Variants of a nanobody against ribosomal protein bS6

The starting design was a nanobody modelled against one face of the β-sheet of bS6, a small ribosomal subunit protein from Actinomycetota. All structures and binding effects here are model predictions, so experiments might show something different.

Target: MKRPYEVVLIIDSALDEETIKSTLDKTTDLVKAQGGLVGRVEKWGRKRFAYELKNRLEGYYAIVELDAEPEVVAELDRVLSITDEVLRHKIIRTPEPSSKQKAAAKSVSESVA

Starting design: QVQLVESGGGLVQAGGSLRLSCGASGTISSLNKIGWYRQASGKQRELVASIIFTDSLDYADSVKGRFTISRDNAKNTVYLQMNSLKPEDTAVYYCKAYYVDPDEMAAYWGQGTQVTVSS

Predicted starting complex, target first:
Amino acid sequence: MKRPYEVVLIIDSALDEETIKSTLDKTTDLVKAQGGLVGRVEKWGRKRFAYELKNRLEGYYAIVELDAEPEVVAELDRVLSITDEVLRHKIIRTPEPSSKQKAAAKSVSESVA
Amino acid sequence: QVQLVESGGGLVQAGGSLRLSCGASGTISSLNKIGWYRQASGKQRELVASIIFTDSLDYADSVKGRFTISRDNAKNTVYLQMNSLKPEDTAVYYCKAYYVDPDEMAAYWGQGTQVTVSS
Repeated sequence: MKRPYEVVLIIDSALDEETIKSTLDKTTDLVKAQGGLVGRVEKWGRKRFAYELKNRLEGYYAIVELDAEPEVVAELDRVLSITDEVLRHKIIRTPEPSSKQKAAAKSVSESVA
Repeated sequence: QVQLVESGGGLVQAGGSLRLSCGASGTISSLNKIGWYRQASGKQRELVASIIFTDSLDYADSVKGRFTISRDNAKNTVYLQMNSLKPEDTAVYYCKAYYVDPDEMAAYWGQGTQVTVSS
């Protein structure tokens, strides 16, 4: 039911630190309020763009790890799309290991035991 | 787009060492983050070590002082040197990378390599 996702956020770095923090908090609070689980929040900091984006030459990059149902992810995607402080976002589903990879790894462990 | 291939896993006795390698089919120097995650049986996947941008290193507390992540851009390879291995380090180790451009954001995972530490 719940699946692992990662949210990549590029936040307007011209905003003060408090506003950047509040934008991250709104993201994690929405996930929790909808029944999702928030994992690690990685703050990558400011990085210049290869080209201008929404009249900005840099952004504040962050990654939010979460486990949520697809409905929660859809609502998060919608909210982030209309959040002015967020210059860009993308929600990436974390792939599961294939059945062959899981079987091979288990087989090696069992034969060694 | 980018393929990551791990190698160097295997069986080792406690106290031993292994070096994992992650080779990339694309240009590794253009990746914004690359690092190692691991997943033990029945547990959630966890970060082990990563390099963010050019110089920000991050390590899980459980591996600090024992594991070292490094990158060789000329060989397009990231390494994880694992020393003083413990049975608790037994897991499938995955290489992971992010390419983050305002127009394209993607995460790439390797297939994983098993590390088994016996007592």

Residues are numbered sequentially along each chain, without an antibody scheme. The binder's CDR1 and CDR2 gathered around target Trp44. Its CDR3 lay across target Glu6, Val8, Ile10 and Ile92, while its framework met the stretch beginning at target Thr94.

The first variant combined Y98R and D103T in CDR3. Tyr98 had hydrogen-bonded to target Glu6 and touched Trp44 and Ile63, while Asp103 had hydrogen-bonded to target Tyr51. Predicted affinity was compromised. The variant could not be placed reliably, and neither change could be blamed individually.

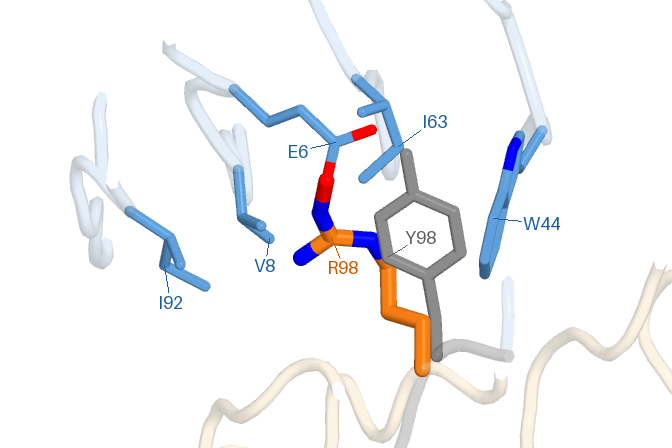
Y98R near target Glu6, Trp44 and Ile63, with the old side chain gray, the new one orange and target residues blue. These views use one predicted model apiece and draw its polar contacts as dashes; a bond that most other predictions lack is treated as absent in the text.

Next came Y98K with N32V, which replaced a CDR1 asparagine resting against target Trp44. Predicted association was disfavored relative to the running best, still the starting design. Again the placement was uncertain. Lysine lacks tyrosine's flat packing surface, but either change could have been responsible.

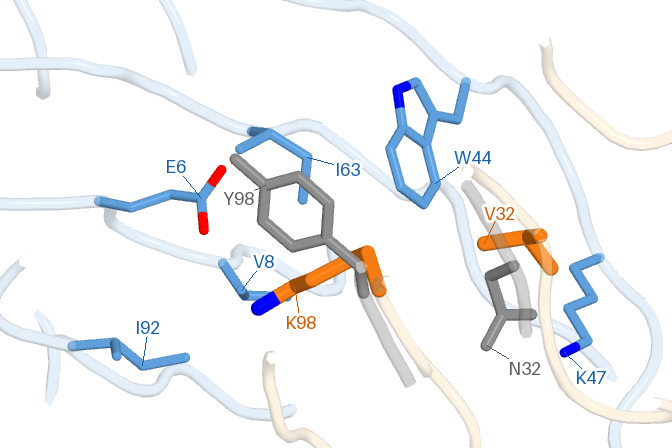
Y98K and N32V near target Glu6, Trp44 and Lys47.

N32S with Y98R altered the same neighbors of target Trp44. This yielded a binder expected to grip less firmly, with no dependable pose. Each variant so far had lost Tyr98, which cast suspicion on that loss without isolating it.

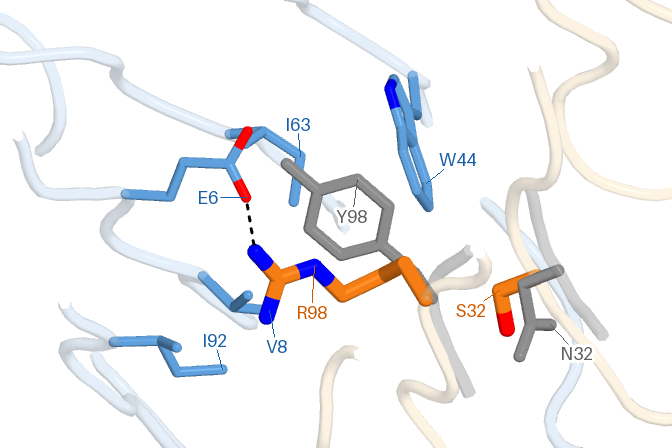
Y98R and N32S near target Glu6, Trp44 and Ile63.

A107P replaced a CDR3 alanine touching target Ile92. Think of it as neutral for predicted binding. Proline still met Ile92, although binder Val100 lost target Val8 and Trp44, and binder Tyr94 lost target Pro97. The change was not kept.

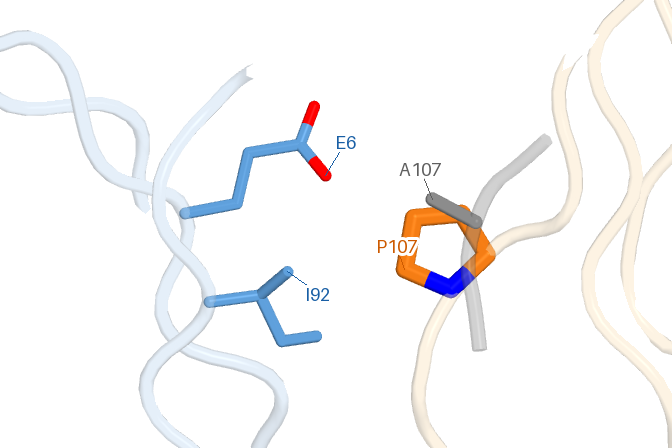
A107P near target Glu6 and Ile92.

M105F replaced a CDR3 methionine that lay against target Val8, Ile10, Arg88 and Lys90 and made a backbone hydrogen bond to Lys90. I'd call it neutral for modelled binding. Phenylalanine touched only Val8 and Lys90, so the contacts did not explain the tie. Methionine stayed.

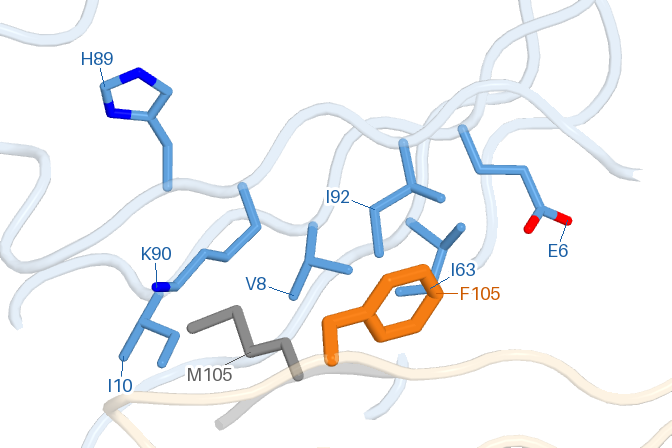
M105F near target Val8, Ile10 and Lys90.

K33S shortened a CDR1 lysine that formed a salt bridge with target Glu42 and leaned on Trp44. Under this change, predicted affinity rose sharply, and the variant became the running best. Serine kept the Trp44 contact and gave up the bridge. The contacts alone did not explain the gain, though confining and partly desolvating a lysine may have cost more than its bridge repaid.

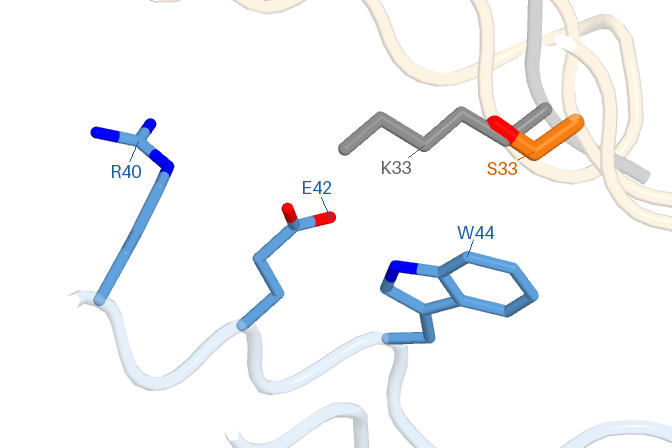
K33S near target Arg40, Glu42 and Trp44.

I52K, made with Ser33 now in place, replaced a CDR2 isoleucine against target Trp44. Predicted affinity was essentially unaltered. Lysine still touched Trp44 and added a salt bridge to target Glu42, which perhaps only offset the cost of shielding a charge from water. Isoleucine was retained.

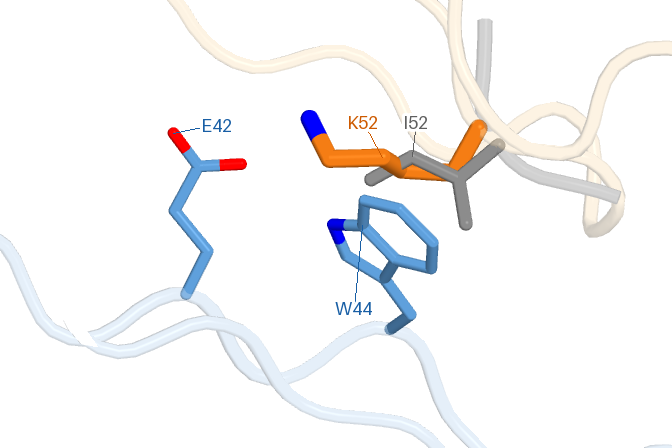
I52K near target Glu42 and Trp44.

N32D came with V100I. Asn32 had touched target Trp44, while Val100 in CDR3 had touched target Val8 and Tyr61. Predicted association was favored over the running best, and both changes were carried forward. Asp32 traded its Trp44 contact for a salt bridge with target Lys47, and Ile100 reached target Ile10 and Trp44 as well as Val8 and Tyr61. Charge pairing and fuller hydrophobic packing were both plausible causes, but they were not separated.

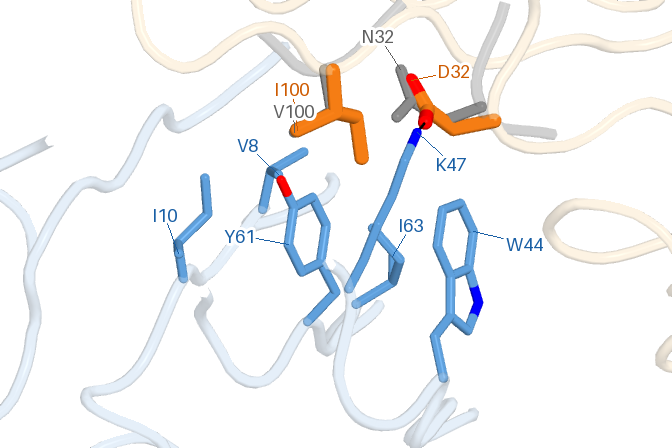
V100I and N32D near target Val8, Ile10, Trp44, Lys47 and Tyr61.

M105F was then tried on this new background, where methionine had kept its earlier contacts. It yielded a binder predicted to grip less firmly. Phenylalanine met target Val8, Ile10, His89 and Lys90 but lost Arg88 and the backbone hydrogen bond, while binder Pro102 shifted from target Leu53 to Tyr51. Since the same change had been neutral earlier, the rigid ring's fit probably depended on its surroundings.

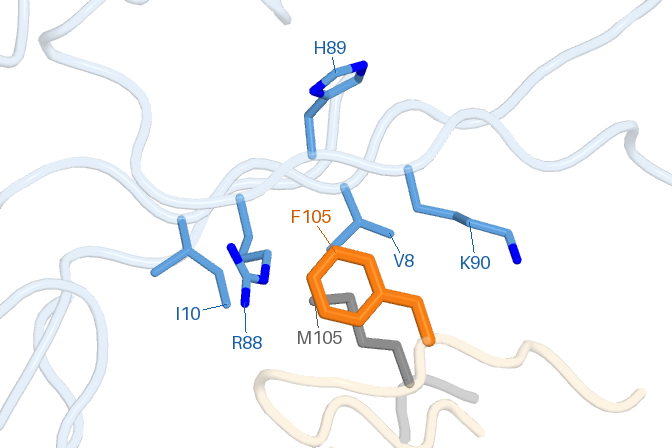
M105F near target Val8, Ile10, Arg88, His89 and Lys90.

A107P was also revisited, again replacing the alanine against target Ile92. This time it was a large downgrade to predicted binding. Proline kept Ile92, but binder Trp109 lost target Thr94 and binder Tyr37 lost its hydrogen bond to target Glu65. Proline's constrained backbone, tolerated in the starting design, may have fitted this version of the interface poorly.

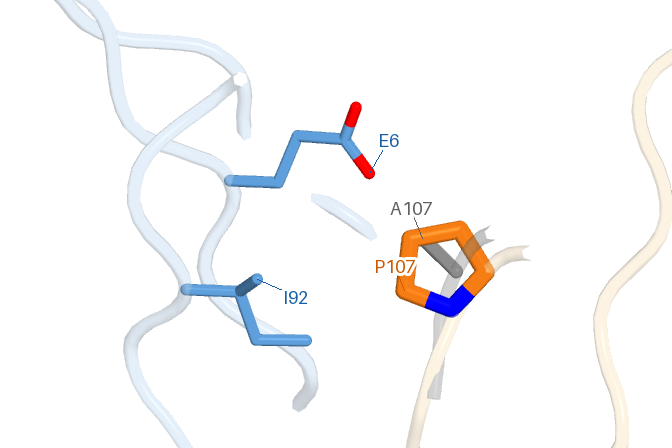
A107P beside target Ile92 and Glu6.

D58K reversed the charge of a CDR2 aspartate paired with target Arg40. I'd call it neutral for computed binding. Lysine found no lasting partner on the target, suggesting that the salt bridge had contributed little. The running best stayed as it was.

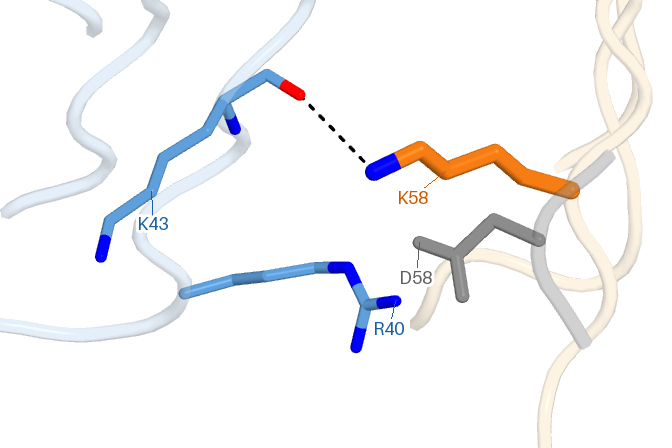
D58K near target Arg40 and Lys43.

S30M with I52T changed a CDR1 serine lacking any stable target contact and the isoleucine against target Trp44. Under this pair, predicted affinity fell sharply. Met30 found no partner, Thr52 still touched Trp44, and binder Phe53 lost target Tyr61. The smaller, more polar threonine may have supported the packing less well, although an effect of Met30 could not be excluded.

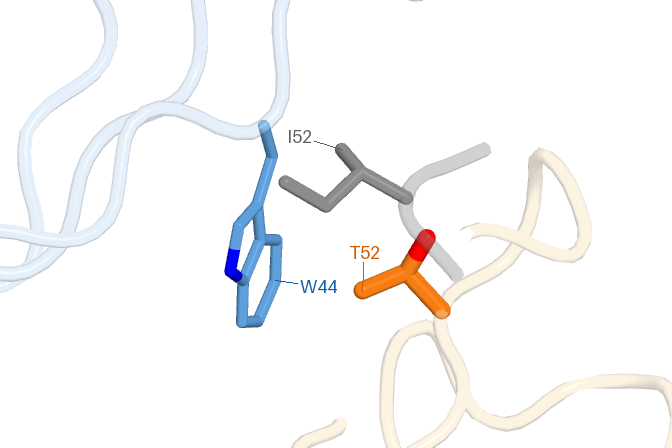
I52T beside target Trp44.

I100D put a carboxylate where isoleucine had nestled among target Val8, Ile10, Trp44 and Tyr61. Predicted affinity was severely compromised, and no trustworthy pose emerged. Burying a charge in this hydrophobic patch was probably too costly.

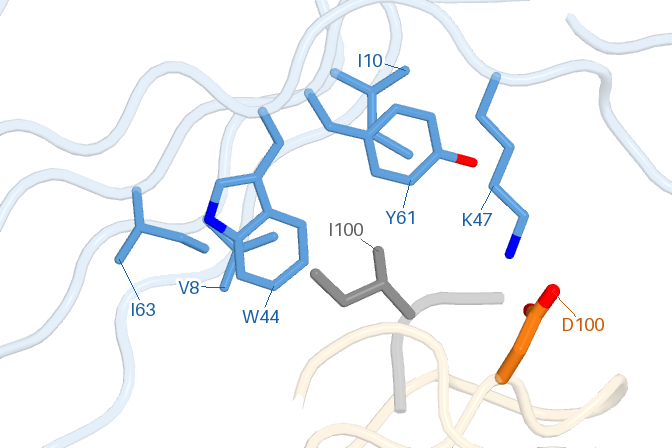
I100D laid onto the earlier design's pose, near target Val8, Ile10, Trp44 and Tyr61.

Y98R was next tested alone, replacing the tyrosine that hydrogen-bonded to target Glu6 and touched Trp44 and Ile63. Predicted association was strongly disfavored relative to the running best. This was despite arginine keeping both packing partners and forming salt bridges with target Glu6 and Glu42. The site seemed to prefer an uncharged aromatic ring, consistent with the earlier arginine and lysine variants.

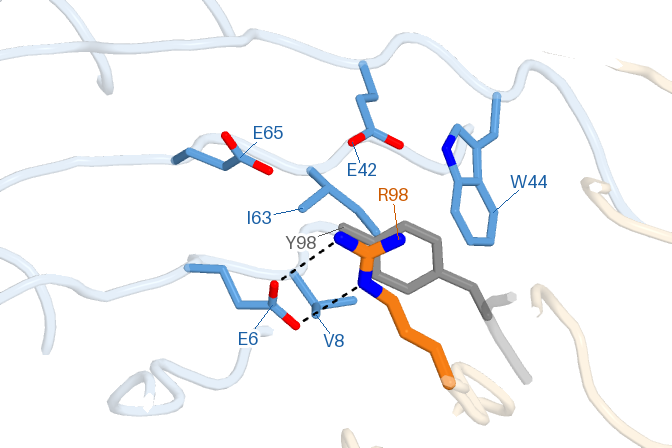
Y98R near target Glu6, Glu42, Trp44 and Ile63.

I52T with M105F altered the isoleucine on target Trp44 and the methionine spanning target Val8, Ile10, Arg88 and Lys90. This yielded a binder expected to grip far less firmly. The pose shifted, Thr52 no longer held the target, and Phe105 again lacked the backbone hydrogen bond. Binder Tyr37 also lost its bond to target Glu42. M105F alone had cost less, so threonine probably added to the damage.

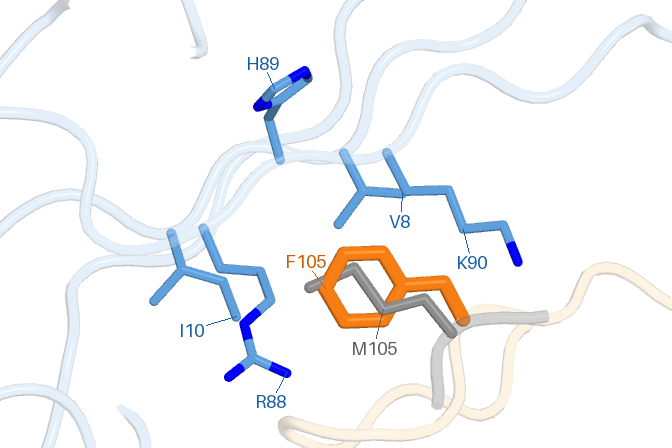
M105F among target Val8, Ile10, Arg88, His89 and Lys90.

D58K with A107P changed the aspartate paired with target Arg40 and the alanine on target Ile92. Think of this as a large downgrade to predicted binding. Lys58 made no lasting contact, Pro107 kept Ile92, and binder Trp109 again lost target Thr94. The single changes on this background pointed to proline as the likely cause.

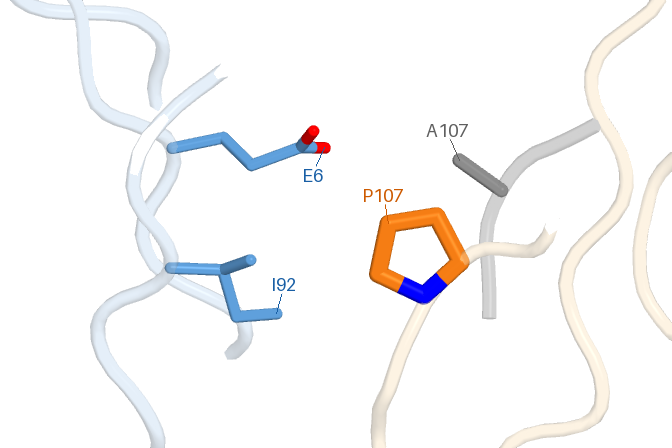
A107P with target Glu6 and Ile92.

The best design overall carried N32D, K33S and V100I. It was predicted to bind far better than the start, with moderate confidence in its modelled interface.

Final design: QVQLVESGGGLVQAGGSLRLSCGASGTISSLDSIGWYRQASGKQRELVASIIFTDSLDYADSVKGRFTISRDNAKNTVYLQMNSLKPEDTAVYYCKAYYIDPDEMAAYWGQGTQVTVSS

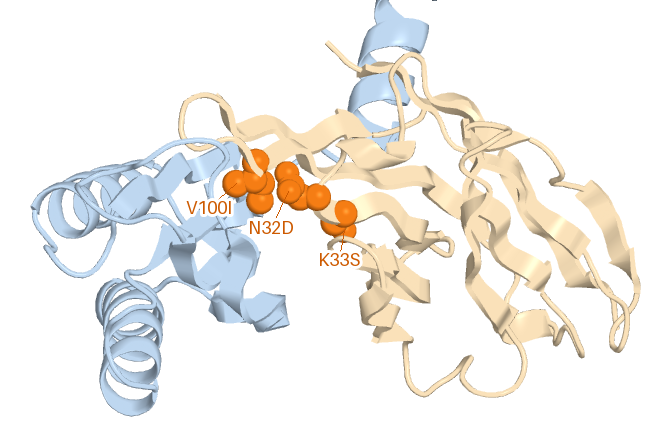
The final complex, with the target pale blue, the binder pale orange and side chains differing from the start as orange spheres.

For this target, the predictions favor hydrophobic coverage of the sheet around Val8, Ile10, Trp44, Tyr61 and Ile63. On the binder, that means tyrosine at 98, where it also hydrogen-bonds to target Glu6, a branched hydrophobic residue such as isoleucine at 100, and flexible methionine at 105. Beside target Trp44, they favor small serine at binder position 33 and a side chain larger than threonine at 52, though threonine was never tested alone. Binder Asp32 appears to suit target Lys47, with its credit shared with Ile100, and alanine is the safer choice at 107.

The predictions argue against charge at binder positions 98 and 100 and, in the improved design, against phenylalanine at 105 or proline at 107. They also caution against chasing salt bridges, since those to target Glu42 and Arg40 brought no evident benefit.